The target is peptidyl-prolyl cis-trans isomerase C, an enzyme that interconverts the cis and trans forms of peptide bonds preceding proline. The site considered here set a mixed chemical problem. Greasy and aromatic side chains (L11, P41, M57, V58, F61 and F81) called for nonpolar partners, yet the positively charged K80 sat among them, and exposed backbone at L49, Q56 and V58 offered hydrogen bonds that only a well-placed loop could meet.

Target sequence: MANKVKASHILVDKHSQAEKIHDQVTKHNFSNLAKNFSTCPSRKKGGNLGEFGRGQMVKEFDKVVFAMEVGEISKPVKTKFGYHIIMRTK

The binder was a nanobody, numbered sequentially along its chain, as was the target. Two of its loops, CDR1 and CDR3, faced the site.

Starting binder sequence: QVQLVESGGGLVQVGGSLRLSCVVSGSPFKKNYIGWYRQAPGKRREMVADIAYDGSTTYAGSVKGRFTISRDNAKKTSYLQMNNVKPEDTGVYYCRLEALRIYWGQGTQVTVSS

Predicted structure:
Amino acid sequence: MANKVKASHILVDKHSQAEKIHDQVTKHNFSNLAKNFSTCPSRKKGGNLGEFGRGQMVKEFDKVVFAMEVGEISKPVKTKFGYHIIMRTK
Amino acid sequence: QVQLVESGGGLVQVGGSLRLSCVVSGSPFKKNYIGWYRQAPGKRREMVADIAYDGSTTYAGSVKGRFTISRDNAKKTSYLQMNNVKPEDTGVYYCRLEALRIYWGQGTQVTVSS
């Protein structure tokens, strides 16, 4: 099925840092945490990645985000880019 | 927006050489991987070579020792040097950028003739 989602993320290098962020993150502070801590250029937009379909992100990210409910914030997700905290927004 | 444009494909004789280029436009995440993939008619698209932002490379066994992948981060370009080409190297060659989001080019045809 050609489903699309919209999501934001915070990307950090270390698992322990991702866990600390996950412990304090809410949908209300997500953008600010991304701007302050994320290593991804999307930090400039509060972590916003926009809309994407299946197969448009790396496998581990794709698997998690398409299983999330709207409004959900993930536990740390490891990819070859580091550790992600993901918020699905649509 | 990020776009990939391949060039350098064409006709090459068995045992010859060809150099493919992939130019990346836009502003992708700098920690990225550029790969070259190929697809022969009736076959699955398969990885040929991959190069990380730090220069680390990986090759398919069928091309190791004959093909060399490189990248110039300042020019946002990857090169695939194809030496000692064989008939089985014929196919459409695609550039793939993995920068969290995955991008593909349109492909460039390589045809190996005797």

All structures and outcomes below are a prediction model's reading of the interface; nothing was measured at the bench. Each trial was compared with the parent sequence, meaning the best design up to that point.

## Trial 1: E98D

With the parent sequence as the baseline, the CDR3 edit E98D was predicted to raise affinity for the target, and it was carried forward. In the parent, E98 formed a salt bridge with the target's K80 and packed on V58, K80 and F81. D98 kept the salt bridge and the packing on V58 and K80 but gave up F81, while the binder's I102 newly packed on V58. The shorter acid may simply have fitted better while keeping the charge that K80 favors.

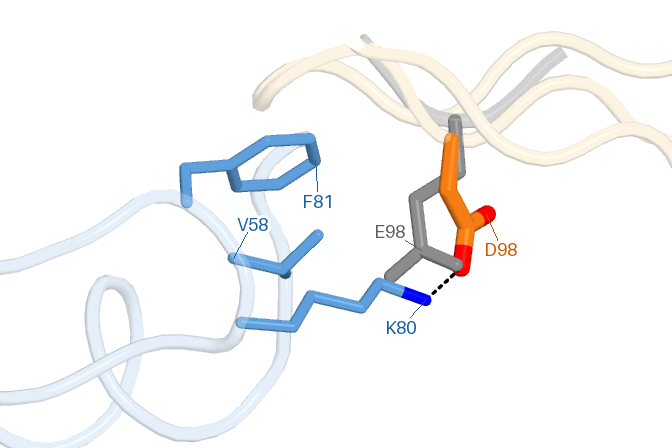
Close-up of E98D with the target's V58, K80 and F81; the old side chain is gray, the new one orange and the target's residues blue. Each close-up shows one of several predicted models, with close polar atoms joined by dashes; the text follows the consensus of the predictions, so the two can differ.

## Trial 2: D98G and A99G

Variant D98G, A99G behaved in the model as a severely compromised binder, and the parent sequence was retained. D98 had held the salt bridge with the target's K80 and packed on V58 and K80; its neighbor A99 had only grazed F81. With both glycines in place, neither position could be modelled with confidence. Loss of the acidic side chain probably contributed, but the two edits were made together and their shares cannot be separated.

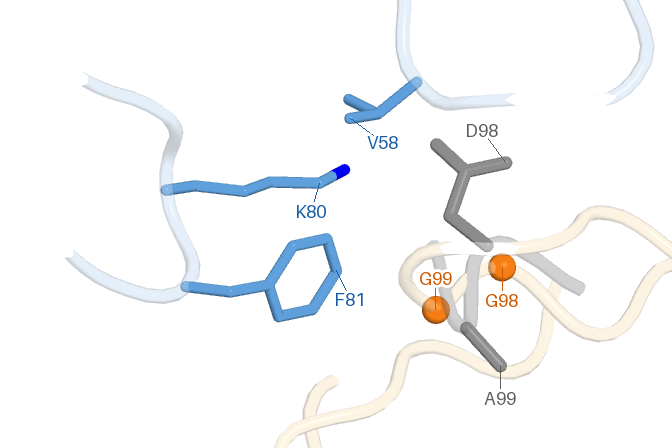
Close-up of D98G and A99G with the target's V58, K80 and F81.

## Trial 3: F29L and Y33V

Predicted affinity for the target after F29L and Y33V, both in CDR1: reduced, so neither edit was kept. L29 still packed on the target's L11 and F81, exchanging P41 for C40. Y33 had packed on K80 and F81, whereas V33 made only a glancing contact with K80. Elsewhere, the binder's K31 gained packing on F81 and L100 gained H84, but D98 lost its packing on K80. The smaller, non-aromatic valine may have left part of the surface uncovered, although this pair alone does not show which edit did the harm.

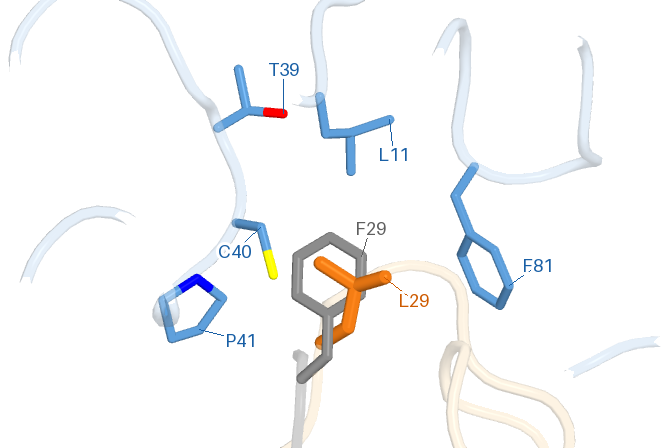
Close-up of F29L with the target's L11, T39, C40, P41 and F81.

## Trial 4: I102M

The I102M variant was scored computationally against the parent sequence, and its binding was judged far worse; I102 stayed. This CDR3 residue paired backbone to backbone with the target's Q56 and packed on M57 and V58. M102 preserved the backbone pairing and the V58 contact but lost M57. The binder's D98 also lost its packing on V58, and R96 came close to K80, which carries the same charge. The longer, more flexible side chain may have suited this spot less well than compact isoleucine.

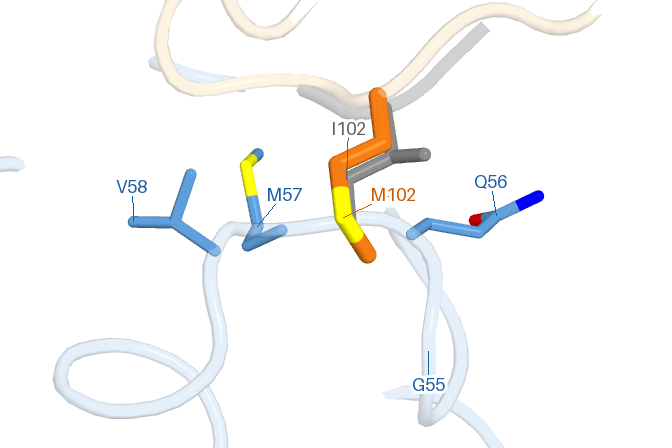
Close-up of I102M with the target's G55, Q56, M57 and V58.

## Trial 5: R101L

Predicted binding affinity following R101L turned out much lower, and the edit was dropped. In the parent, the side chain of R101, in CDR3, hydrogen-bonded to the backbone of the target's L49 and E51 and packed on M57. L101 had no reliably modelled placement. Leucine cannot form side-chain hydrogen bonds, which is a likely reason for the loss.

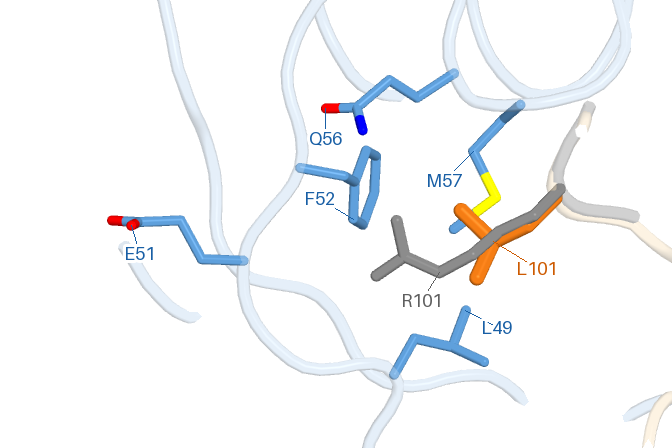
Close-up of R101L with the target's L49, E51, F52, Q56 and M57.

## Trial 6: Y33K

With the parent sequence as the baseline, Y33K was predicted to lower affinity for the target sharply, and Y33 was retained. The tyrosine had packed on the target's K80 and F81; the model could not settle K33 into a dependable position. Lysine lacks the aromatic ring and would bring a second positive charge towards K80, so repulsion is a reasonable inference.

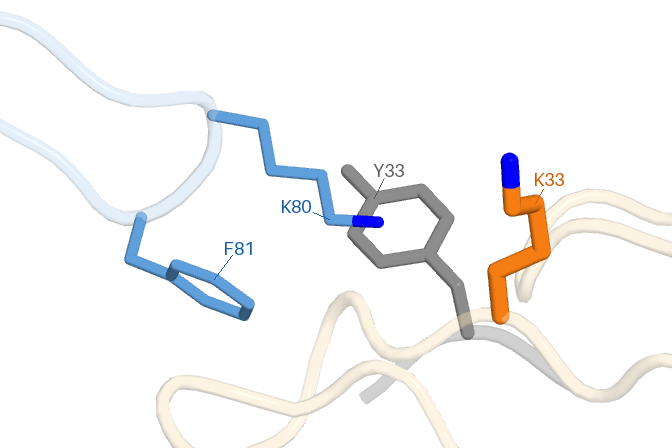
Close-up of Y33K with the target's K80 and F81.

## Trial 7: Y33T

Variant Y33T behaved in the predictions as a badly compromised binder and was not carried forward. T33 formed a hydrogen bond to the target's K80 but no longer packed on K80 or F81. The binder's K31 and L100 each gained packing on F81, while D98 lost packing on both V58 and K80, and I102 lost V58. Threonine is polar but small, and probably could not replace the surface covered by the tyrosine ring.

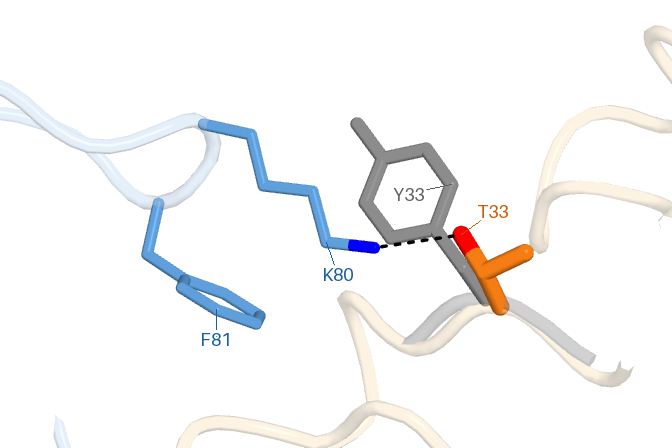
Close-up of Y33T with the target's K80 and F81.

## Trial 8: K30M and L100I

Predicted affinity for the target after K30M, in CDR1, and L100I, in CDR3: improved, and both edits entered the parent sequence. K30 had made no steady contact with the target, whereas M30 packed on P41 and F81. L100 had packed on L49, M57 and F61; I100 kept the backbone pairing with V58 and packed on F61, F81 and H84 instead. The binder's F29 lost its packing on L11, P41 and F81. Replacing an idle charge with a nonpolar side chain suits this greasy patch, but the gain belongs to the pair, since neither edit was tested alone.

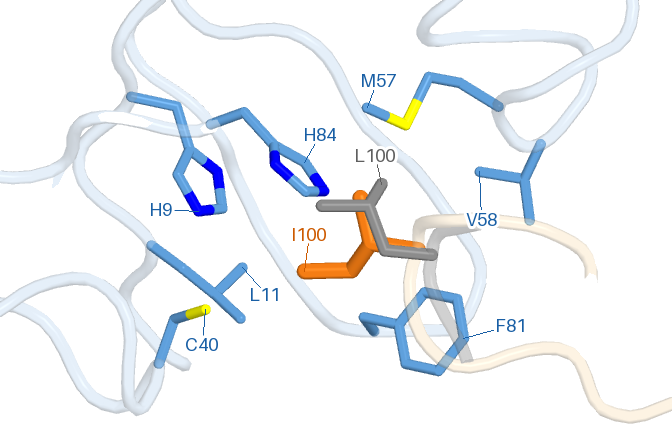
Close-up of L100I with the target's H9, L11, C40, M57, V58, F81 and H84.

## Trial 9: I100Y and I102M

The I100Y, I102M variant was scored in the model against the parent sequence, and its binding was judged far worse; both isoleucines stayed. I100 had paired with the backbone of the target's V58 and packed on F61, F81 and H84, while I102 had paired with the backbone of Q56 and packed on Q56, M57 and V58. Neither replacement could be positioned with confidence. I102M had already been predicted to be harmful alone, so the part played by the bulkier Y100 remains unclear.

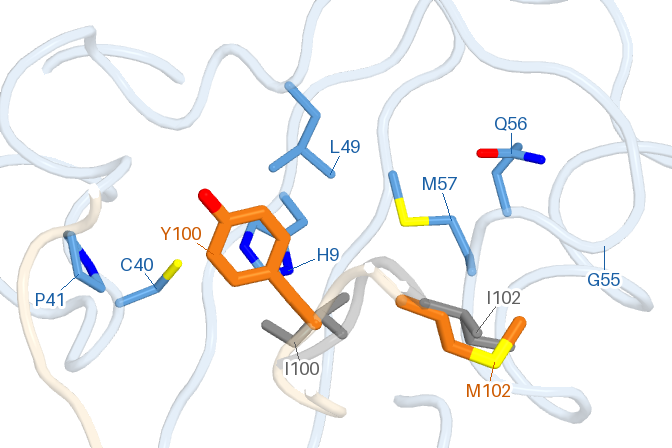
Close-up of I100Y and I102M with the target's H9, C40, P41, L49, G55, Q56 and M57.

## Trial 10: R101I

Predicted binding affinity following R101I turned out far lower, and the arginine was kept. I101 still packed on the target's M57 but lost the side-chain hydrogen bonds to the backbone of L49 and E51. The binder's F29 regained packing on P41, and I100 lost F61. As nonpolar contact with M57 survived, the missing polar interactions are the more likely reason for the drop.

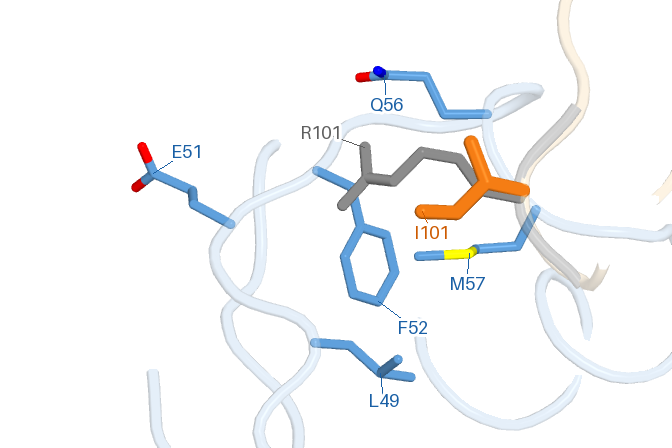
Close-up of R101I with the target's L49, E51, F52, Q56 and M57.

## Trial 11: D98W

With the parent sequence as the baseline, D98W was predicted to lower affinity for the target by a large margin, and D98 remained. The aspartate had packed on the target's V58 and K80 and formed a salt bridge with K80. W98 had no trustworthy modelled placement. Tryptophan is much larger and carries no negative charge to answer K80, so it was probably a poor substitute on both counts.

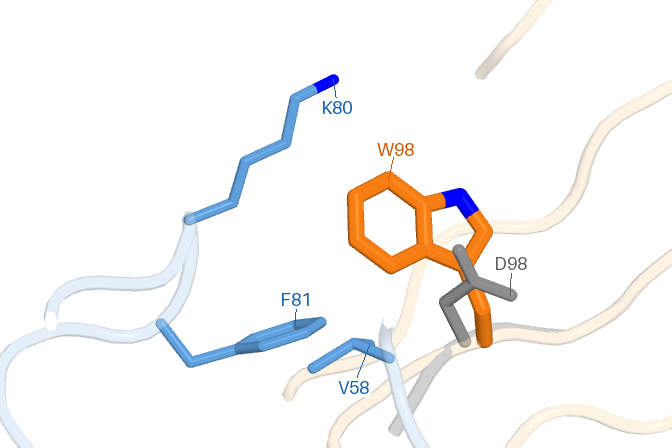
Close-up of D98W with the target's V58, K80 and F81.

## Trial 12: F29D

Variant F29D behaved, by prediction, as an improved binder and became the new parent sequence. Since K30M and L100I had been adopted, F29 had done no more than brush the target's P41, and D29 did the same. The only other listed change was a loss: the side chain of the binder's R101 no longer hydrogen-bonded to the backbone of E51. The contacts therefore do not explain the gain. One possibility is that a polar residue was better suited than a large aromatic one to a position with so little target contact.

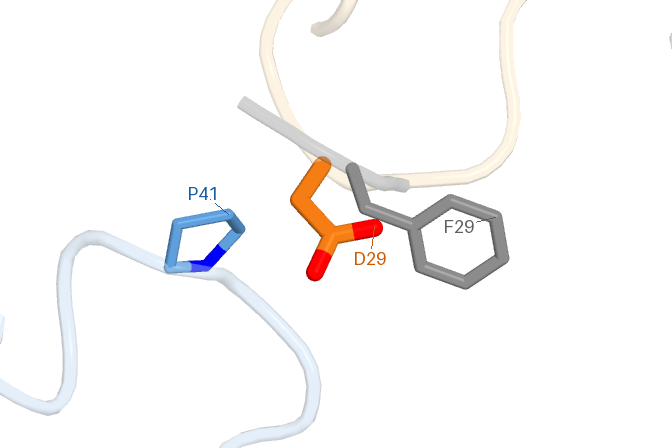
Close-up of F29D with the target's P41.

## Trial 13: Y33L

Predicted affinity for the target after Y33L: greatly reduced, and the edit was rejected. In this parent, the side chain of Y33 hydrogen-bonded to the backbone of the target's K80 and packed on K80 and F81. L33 only skimmed K80, and the binder's D98 lost its packing on that same lysine. Leucine is nonpolar but has neither an aromatic ring nor a hydroxyl, which plausibly accounts for the loss.

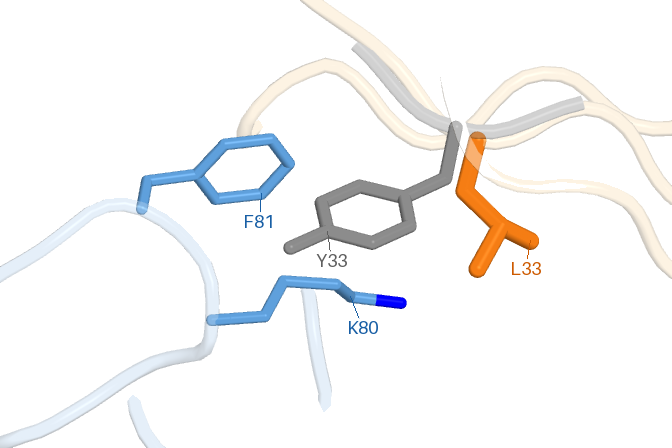
Close-up of Y33L with the target's K80 and F81.

## Trial 14: D98S

The D98S variant was scored by prediction against the parent sequence, and its binding was judged worse; D98 was retained. S98 lost the salt bridge with the target's K80 and made only slight contact with V58, K80 and F81. The binder's I100 gained packing on H9, but Y33 lost its hydrogen bond to the backbone of K80, and I102 lost Q56. Serine is small and polar but uncharged, so it probably could not satisfy K80 as aspartate did.

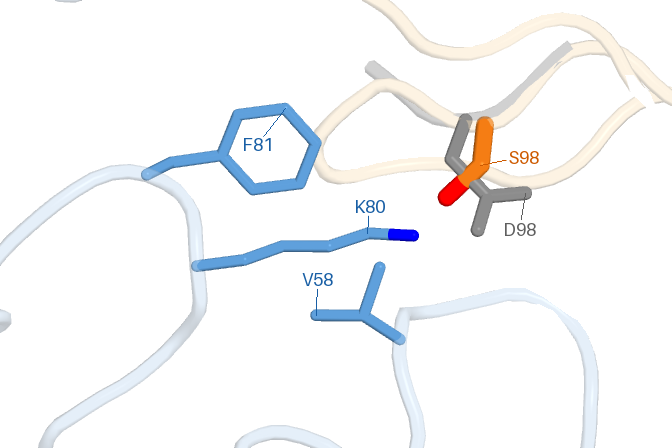
Close-up of D98S with the target's V58, K80 and F81.

## Trial 15: I100P

Predicted binding affinity following I100P turned out lower, and I100 was kept. P100 retained the backbone pairing with the target's V58 and packed on V58 and F81, but lost F61 and H84. The binder's D98 gained packing on F81, while M30 lost it. Proline's compact, rigid ring probably filled this nonpolar area less effectively than isoleucine.

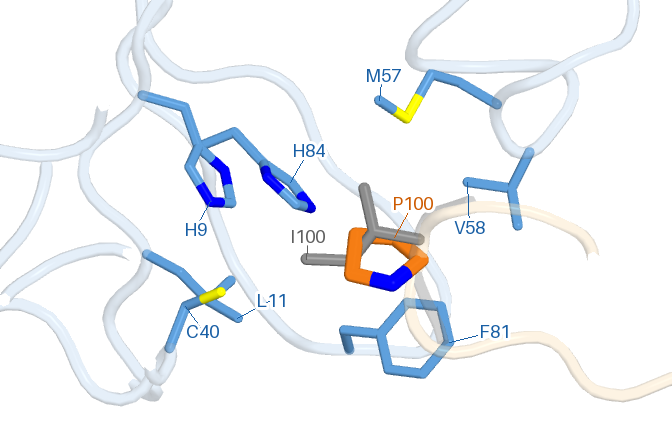
Close-up of I100P with the target's H9, L11, C40, M57, V58, F81 and H84.

## Trial 16: D98E

With the parent sequence as the baseline, D98E was predicted to lower affinity for the target, so the aspartate stayed. E98 kept the salt bridge with the target's K80 and even added packing on F81. Around it, however, Y33 lost its hydrogen bond to the backbone of K80, I100 lost F61 and I102 lost V58. The longer acid may have fitted less comfortably beside these neighbors, in keeping with the earlier gain from E98D.

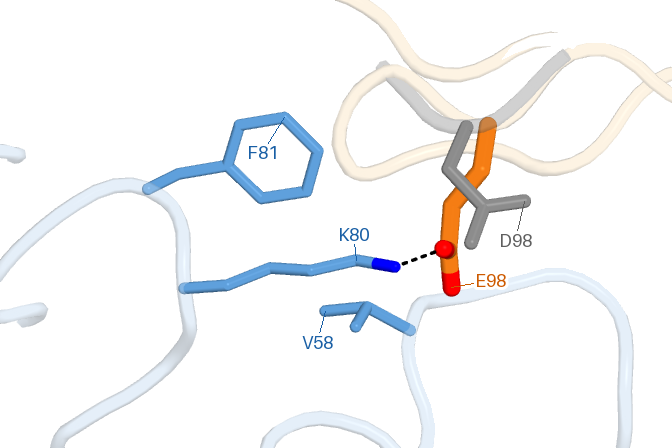
Close-up of D98E with the target's V58, K80 and F81.

## Trial 17: R101Y

Variant R101Y behaved in the model as a strongly compromised binder, and R101 was retained. Y101 kept a side-chain hydrogen bond to the backbone of the target's L49, still packed on M57 and added packing on L49. The one listed loss was the binder's I100 contact with F61. These contacts do not account for so large a drop; loss of arginine's positive charge is a possible factor, but an unproven one.

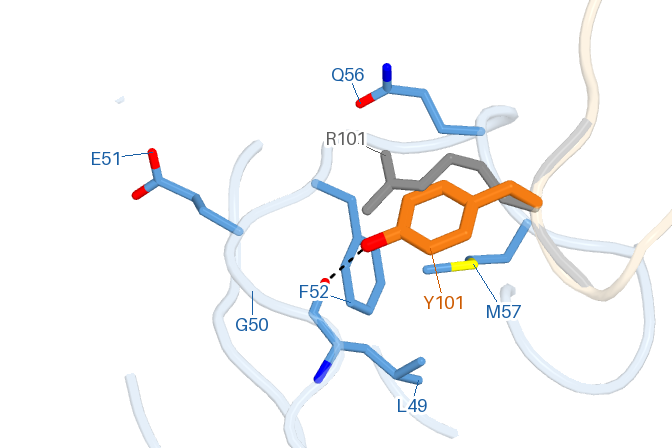
Close-up of R101Y with the target's L49, G50, E51, F52, Q56 and M57.

## Trial 18: D29M and A99V

Predicted affinity for the target after D29M and A99V: reduced, and neither edit was adopted. M29 touched the target's P41 as lightly as D29 had, and V99 touched F81 as lightly as A99 had. R101 even regained its side-chain hydrogen bond to the backbone of E51. The contacts offer no explanation, and the two edits cannot be told apart.

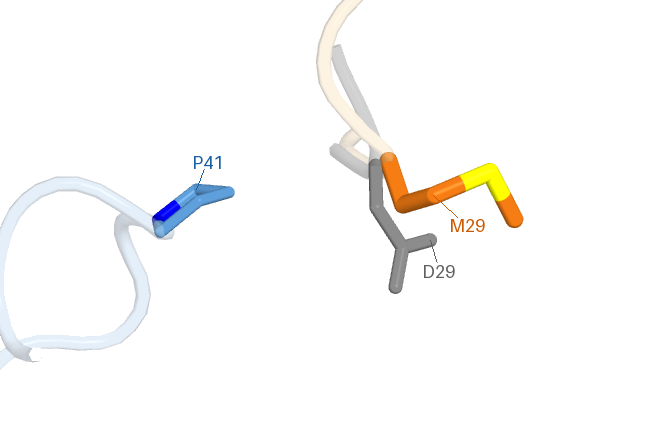
Close-up of D29M with the target's P41.

## Best design

The best design was the sequence reached with F29D, which also carried E98D, K30M and L100I. It was predicted to bind far better than the starting binder.

Best binder sequence: QVQLVESGGGLVQVGGSLRLSCVVSGSPDMKNYIGWYRQAPGKRREMVADIAYDGSTTYAGSVKGRFTISRDNAKKTSYLQMNNVKPEDTGVYYCRLDAIRIYWGQGTQVTVSS

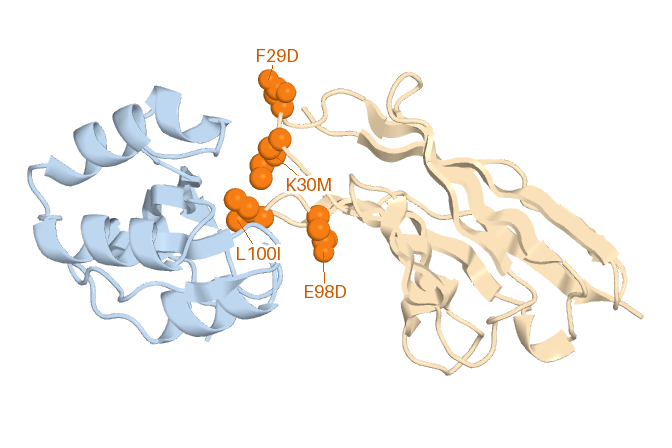
The whole complex, with the target pale blue, the binder pale orange and the side chains that differ from the start shown as orange spheres.

## What this target wants from a binder

The predictions favored a short acid at binder position 98, facing the target's K80. Aspartate did better than glutamate in both directions of exchange, and serine and tryptophan also lost ground. At position 33 they favored tyrosine, which combines an aromatic ring with a hydroxyl; lysine, threonine and leucine each fell far behind, and valine lost in a paired edit.

Position 101 favored arginine. Leucine, isoleucine and tyrosine all did far worse, even when contact with M57 or the hydrogen bond to L49 survived, so neither feature alone seemed sufficient. Position 102 favored isoleucine over methionine. Position 100 suited a nonpolar side chain near F61, F81 and H84: isoleucine outperformed proline, while its advantage over leucine was seen only alongside K30M. That leaves methionine at position 30 promising but not separately proven.

Position 29 had little target contact in the later designs, and there aspartate was favored over phenylalanine for reasons the contacts do not reveal. Position 99 was changed only in combination, so its preference stays open. On these predictions, a design for this site should avoid removing the acid at 98, placing a positive charge at 33, or trading the arginine at 101 for a greasy side chain. It should also not assume that a surviving contact means preserved affinity.